Our target is a protein from the fungal family Aspergillaceae that contains a peptidase S1 domain, the fold familiar from trypsin. The site we are working on is made mostly of loops, with small contributions from a strand and a helix, and the binder is a nanobody.

Here is the target: MKPVKVLGNLLYFLPLLTQSVDAIVGGSDASANAAPFTAAVISSTVFGDSYICAGSLISSNTVLTTAGCADGSSASSLKVRVGSLEHAAGGRLIQVVKVIQHPNYNRNTRDSDFAILHLASSVADIEPVAISEQATITGAPVSLYGWGLTGKLSTENARVLQRLDSTFISADDCNPVWSDVNPVTGNMNCDAAPEKQQGSCDRDQGGPVISEAGELVGLIGYYNYCEQSSNGRPDVNNDPLSASDWITQNTI

And here is the starting nanobody: EVQLVESGGGLVQPGGSLTLSCAASGFIFIMEDMAWYRQAPGKKRELVAGITKSGGTIYDDSVKGRFTISRDNAKNSVYLQMNSLRAEDTAVYYCARPPNLNDDDPDAVWGQGTLVTVSS

Co-folded model of the target and the binder:
């Protein structure tokens, strides 16, 4: 780069680029103890391994994620990394032996967007997350976790698991804001982060939404752009309580 | 019912420009990657351009720098601006919701197609 003349001299000065490691747009690095049950779902092909979405360990052998994440994948093409803050390294990388998609999953509406992954090896050293047994109330604080994109212009996942503190919104309160695009059903709930430029983004799907009590109240689902506050719509999550019988039936 | 409806095709001279539009309904448009494909006579359908739900774009090398894909989430629409058109661009153009931007998967949702003819 040559200096520009006139006033435009500048400048061989390259601007100092500061990089933020903010997945889930506007998040921060998660501490090791915040959401240890968070799992990275990894597609494993002849071209190598790539992170595709998040999930949660719900028993020593079972991970809960979204049906959309697993759609079109065989168990043999999927692995799960547990016990690491990095989706690409550390912890244990475990082969998936069975993928169970929720029978009522609708790809067009994202209704019943749940899948269960059975693992080839037992995970004994990580406490699974408990699914909340009570409906969460609008206004309750929640935390989201994921390794997804850090912004709508980003092409890379976060290296380190990100956390975003947000506010829960019930399906009934959320649906009026979304109904011109897609119904928010009783199998869903929502959250809204406090700032513009914050929220869920690509490949955050399946990531846990955690109550103050440390219980699973949502799986990250869909959103209107990766900057929810800039377009006025909360992010939409899948409500595991709505599918609790199915989840229990398929947990090993 | 999922629908993709293309428009804007027609006859144009080499070096000309054309804008294709695709109106989508029946699914959560803002959560889906969208693409334009084309099929010339006697050839397989090929990807022209894709746009992710977060706005990232990809282009086939033959159209890069000449074509621009965009989306308008308020109108549930995808556009393909085609500049500097060549005879080789003559094809039926299809809007698609593919499962994968680089995959001609039978589970993809396709529009009816709109014909673009580039002829001197």

We number residues sequentially along each chain, without an antibody scheme. Every structure and outcome you will meet is computed by a model that predicts structures, and none has been tested in the laboratory.

At the start, the binder's CDR1 loop lies against target Arg107, Asn108 and Arg110 and the aromatic residues Trp178, Tyr222 and Tyr223. CDR2 reaches target Asp202, and the base of CDR3 sits beside Arg107 and Asn108. Each candidate is made from the best design so far, the parent, and compared with it.

## Candidate 1: Ser54→Glu

We begin in CDR2 with Ser54→Glu, and the predicted effect is negative. In the parent, the serine makes a hydrogen bond to target Asp202. Glutamate replaces that small donor with a longer side chain carrying the same charge as the aspartate, so repulsion is a likely cause. The model cannot place this candidate with confidence, and we keep serine.

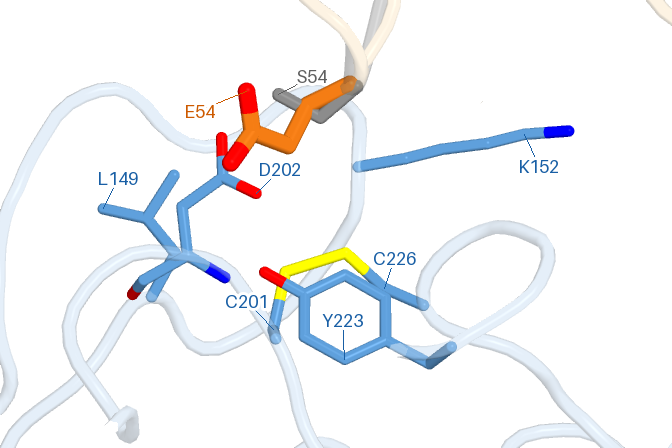
Ser54→Glu is overlaid on the parent's pose, with the old side chain gray, the new one orange, and target residues, including Lys152, Asp202 and Tyr223, blue. These views use one predicted model apiece and draw its polar contacts as dashes; some don't hold up in repeat predictions, and the text doesn't count them.

## Candidate 2: Met31→Phe

With Met31→Phe, in CDR1, predicted affinity falls. Methionine rests against target Tyr222 and Tyr223, and you might expect another ring to suit those neighbours. Yet no reliable binding arrangement emerges. Perhaps the flexible methionine fits a space that a rigid ring cannot, and it stays.

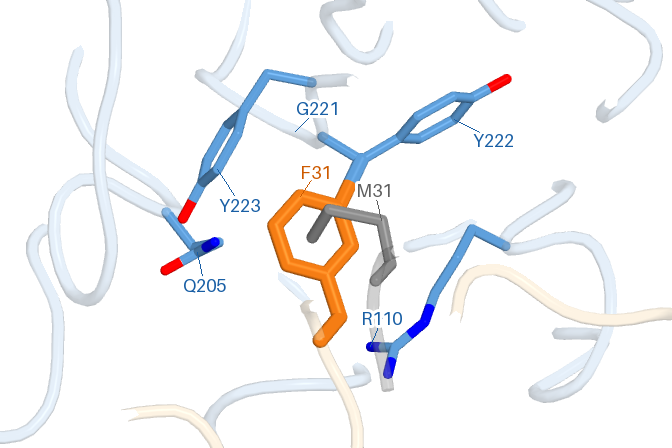
Met31→Phe is shown with target Arg110, Gln205, Tyr222 and Tyr223.

## Candidate 3: Ile28→Leu

Ile28→Leu, also in CDR1, gives a far better predicted binder. Both residues form a backbone-to-backbone hydrogen bond with target Asn108 and lean against Asn182 and Tyr222. Leucine gives up the contacts with target Thr109 and Arg110. Elsewhere, binder Val2 leaves target Asn108, while binder Arg97 settles against target Arg107.

Those contacts alone do not explain so large a gain. Leucine branches one carbon farther from the backbone, which may let the loop sit more comfortably. This candidate becomes the parent.

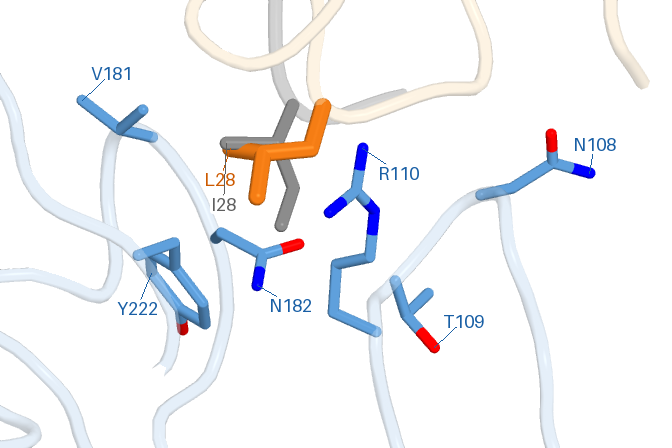
Ile28→Leu appears among target Asn108, Thr109, Arg110, Asn182 and Tyr222.

## Candidate 4: Arg97→Leu

At the base of CDR3 we have Arg97→Leu, and predicted binding is greatly reduced. The binder's arginine lies close to a like charge, target Arg107, but it also rests against that residue and hydrogen-bonds to Asn108. Leucine removes the repulsion and the polar group together, and the model loses confidence in the complex. Apparently the arginine's interactions outweigh its electrostatic cost, so we keep it.

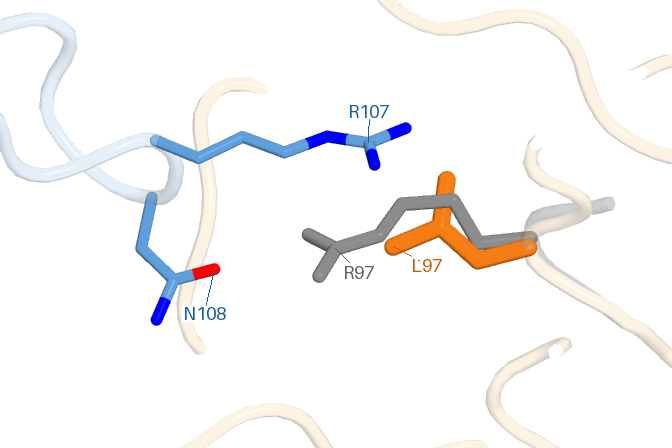
Arg97→Leu is laid onto the parent's pose beside target Arg107 and Asn108.

## Candidate 5: Glu32→Arg

Glu32→Arg reverses a charge in CDR1, with a strongly negative predicted effect. The glutamate forms salt bridges with target Arg107 and Arg110. An arginine would face those positive charges with one of its own, which probably explains why the candidate has no dependable placement. Glu32 stays.

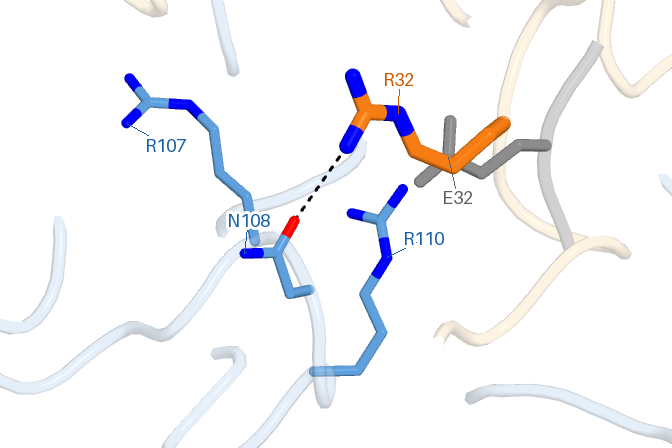
Glu32→Arg is shown with target Arg107, Asn108 and Arg110.

## Candidate 6: Arg97→Glu and Asp105→Glu

Combine Arg97→Glu with Asp105→Glu, both in CDR3, and predicted affinity falls steeply. On charge alone, glutamate at 97 looks attractive beside target Arg107. But it is shorter than arginine and cannot donate a side-chain hydrogen bond to target Asn108, and the modelled complex becomes uncertain. Binder Asp105 has no lasting contact in the parent, so suspicion falls on position 97, although the pair does not separate the effects. Neither mutation is kept.

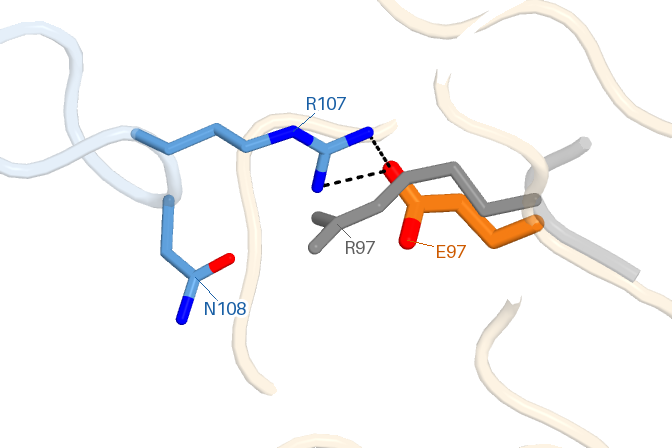
Arg97→Glu appears next to target Arg107 and Asn108.

## Candidate 7: Gly26→Tyr

Gly26→Tyr, at the start of CDR1, makes a far poorer predicted binder. The glycine only grazes target Asn108, and the tyrosine version cannot be positioned reliably, so contacts tell us little. Glycine allows backbone angles that other residues resist, and the loop may need that freedom. The parent stands.

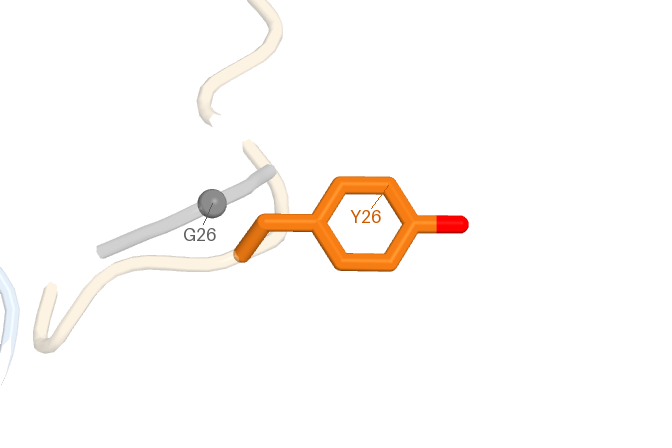
Gly26→Tyr is shown with no target residue near enough to draw.

## Candidate 8: Asp105→Pro

With Asp105→Pro in CDR3, predicted binding is essentially unchanged. Neither residue keeps a contact with the target, although binder Arg97 no longer rests against target Arg107. Losing a charge and restricting the backbone seem to matter little at this position. With nothing gained, we stay with the parent.

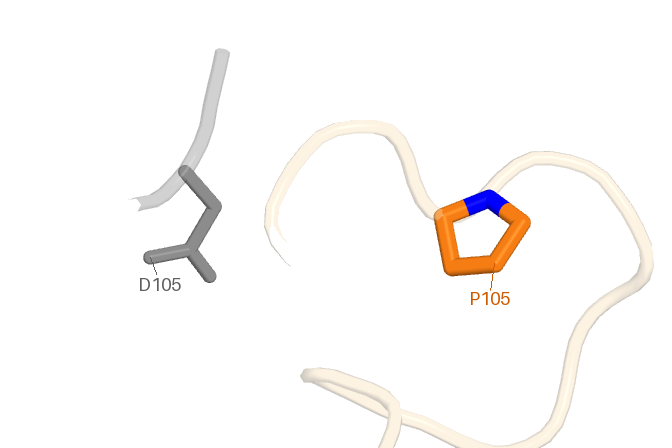
Asp105→Pro is shown with the parent laid onto the new pose and no target residue within drawing range.

## Candidate 9: Leu28→Tyr

We return to CDR1 for Leu28→Tyr, and predicted affinity falls sharply. Leucine fits against target Asn182 and Tyr222 while its backbone bonds to Asn108. With tyrosine, the model finds no convincing fit. The larger ring may crowd this spot and pull the backbone away from its partner, so leucine remains.

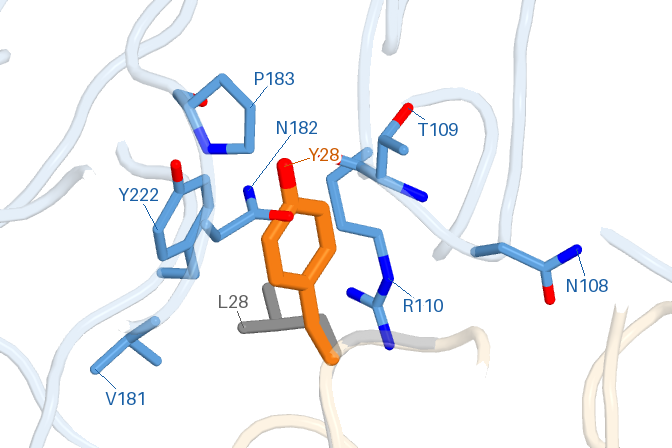
Leu28→Tyr is overlaid on the parent's pose near target Asn108, Val181, Asn182 and Tyr222.

## Candidate 10: Gly56→Ile and Pro99→Leu

Gly56→Ile in CDR2 comes with Pro99→Leu in CDR3, and predicted binding is improved. Neither original residue has a steady partner on the target. Now Ile56 touches target Thr155, Leu99 lies against target Asp71 and Gly72, and binder Pro98 gains a backbone hydrogen bond to target Arg107.

The larger aliphatic side chains plausibly extend the interface, and removing a proline may let CDR3 adjust. We cannot divide the credit, and both mutations pass into the new parent.

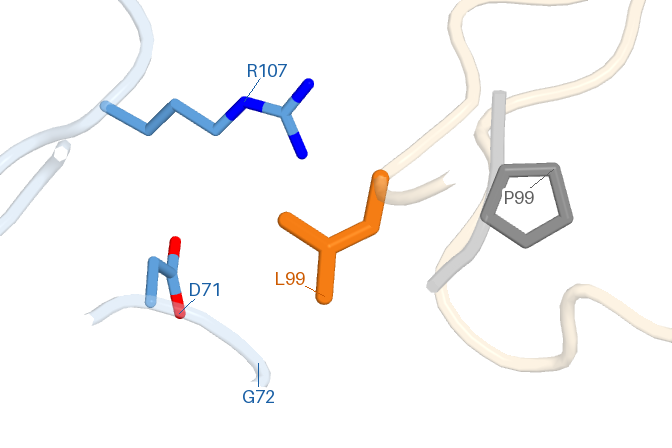
Pro99→Leu is shown with target Asp71, Gly72 and Arg107, with the previous parent laid onto the new pose.

## Candidate 11: Pro98→Gln

Next door in CDR3, Pro98→Gln has a negative predicted effect. The backbone hydrogen bond to target Arg107 survives, and binder Leu99 even adds a contact with that arginine, so the contacts do not account for the result. Proline's rigidity may help hold the loop in shape. We retain it.

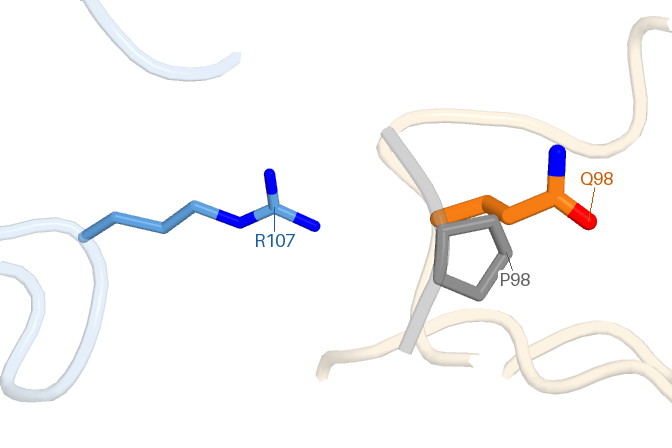
Pro98→Gln appears beside target Arg107.

## Candidate 12: Asn100→Phe

Farther along CDR3 comes Asn100→Phe, and predicted affinity rises. Asparagine makes no consistent contact, whereas phenylalanine lies against target Gly72. Because glycine has no side chain, it leaves backbone exposed for a flat ring to cover, which may be the benefit here. This is our new parent.

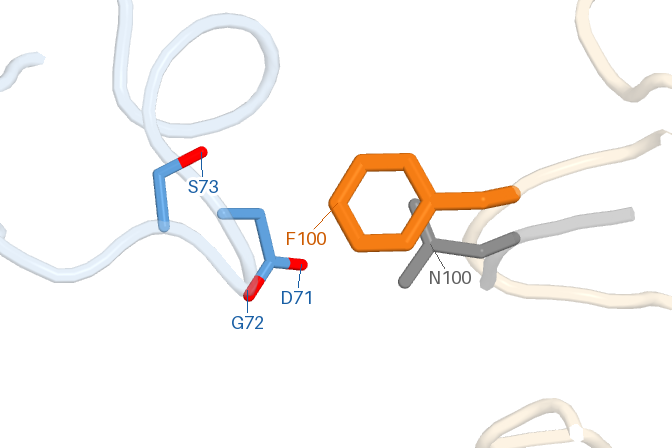
Asn100→Phe is shown with target Asp71, Gly72 and Ser73.

## Candidate 13: Leu28→Asp and Lys53→Asp

Leu28→Asp in CDR1 and Lys53→Asp in CDR2 together give a much poorer predicted binder. In the parent, Leu28 nestles against target Asn182 and Tyr222, and Lys53 touches target Asp202. One mutation would put a charge where a hydrophobic side chain fits, and the other would bring two acids together. Either could explain why no trustworthy complex emerges, and we take neither forward.

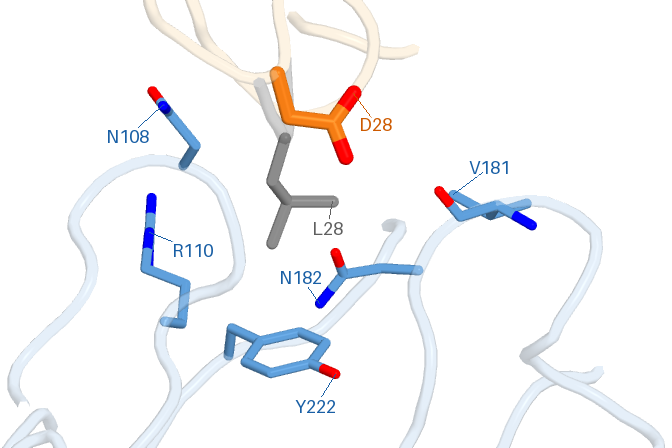
Leu28→Asp appears among target Asn108, Arg110, Asn182 and Tyr222.

## Candidate 14: Arg97→His

For Arg97→His in CDR3, the predicted effect is large and negative. Histidine keeps neither of the arginine's partners, target Arg107 and Asn108, and the losses spread. Binder Glu32 loses its salt bridge to target Arg107, binder Pro98 loses its hydrogen bond to the same residue, and binder Phe100 leaves target Gly72.

The binder's own Asp107 gains a salt bridge to target Arg107, evidently too little to compensate. This suggests that Arg97 helps organize the surrounding interface, and it stays.

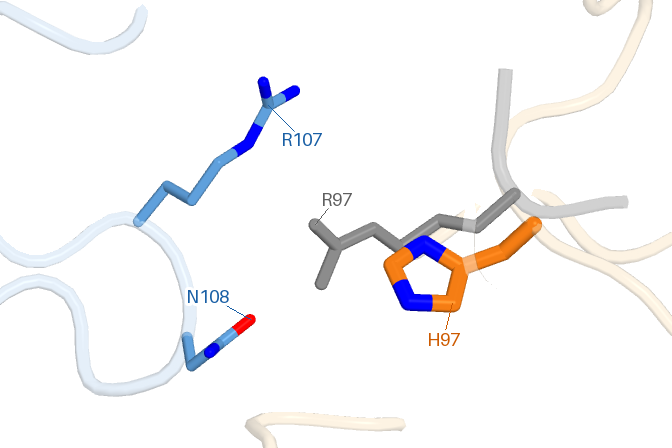
Arg97→His is shown beside target Arg107 and Asn108.

## Candidate 15: Phe27→Lys and Leu99→Trp

With Phe27→Lys in CDR1 and Leu99→Trp in CDR3, predicted binding is severely reduced. In the parent, Phe27 rests on target Asn108 and Leu99 on target Asp71, but the model cannot settle on a position for this candidate. Lysine may remove aromatic support from CDR1, or tryptophan may be too bulky. We cannot tell which matters more, and the parent stands.

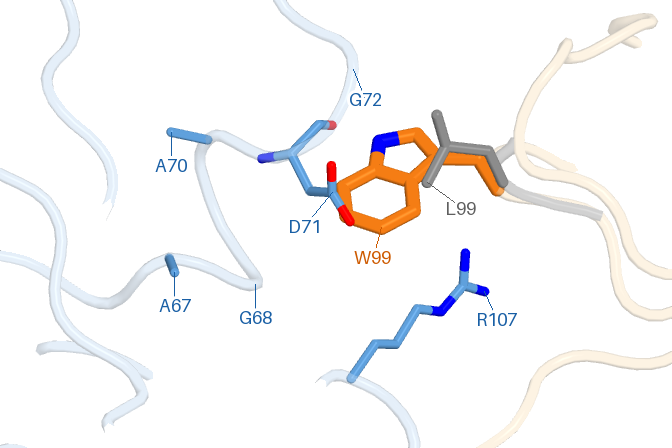
Leu99→Trp is laid onto the parent's pose near target Ala70, Asp71, Gly72 and Arg107.

## What the predictions favor

The best design overall is candidate 12, which carries Ile28→Leu, Gly56→Ile, Pro99→Leu and Asn100→Phe. It is a far better predicted binder than the start, and its interface is modelled with confidence.

Here is its sequence: EVQLVESGGGLVQPGGSLTLSCAASGFLFIMEDMAWYRQAPGKKRELVAGITKSGITIYDDSVKGRFTISRDNAKNSVYLQMNSLRAEDTAVYYCARPLFLNDDDPDAVWGQGTLVTVSS

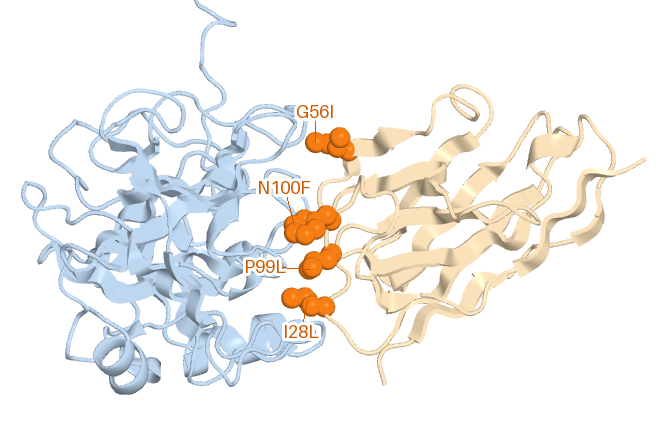
The whole final complex is shown with the target pale blue, the binder pale orange, and the side chains that differ from the start as orange spheres.

So what does this target want? Above all, the predictions favor a binder that engages target Arg107, Asn108 and Arg110. On the binder, that means an acid at 32 for the salt bridges, arginine at 97 despite the nearby like charge, and backbone hydrogen bonds from Leu28, Met31 and Pro98. Hydrophobic CDR1 side chains complete this core: Phe27 meets target Asn108, Ile30 meets target Trp178, and Leu28 and Met31 meet target Tyr222. Shape seems to matter closely, since leucine at 28 far outperforms both isoleucine and tyrosine.

Around the core, the predictions favor a small hydrogen-bonding residue at binder position 54 facing target Asp202, the aliphatic pair Ile56 and Leu99, and a ring at 100 over target Gly72. Binder position 105 appears to contribute little. They disfavor aromatic rings at 26, 28 and 31, a positive charge at 32, an acid facing target Asp202, glutamine in place of Pro98, and every replacement tried for Arg97.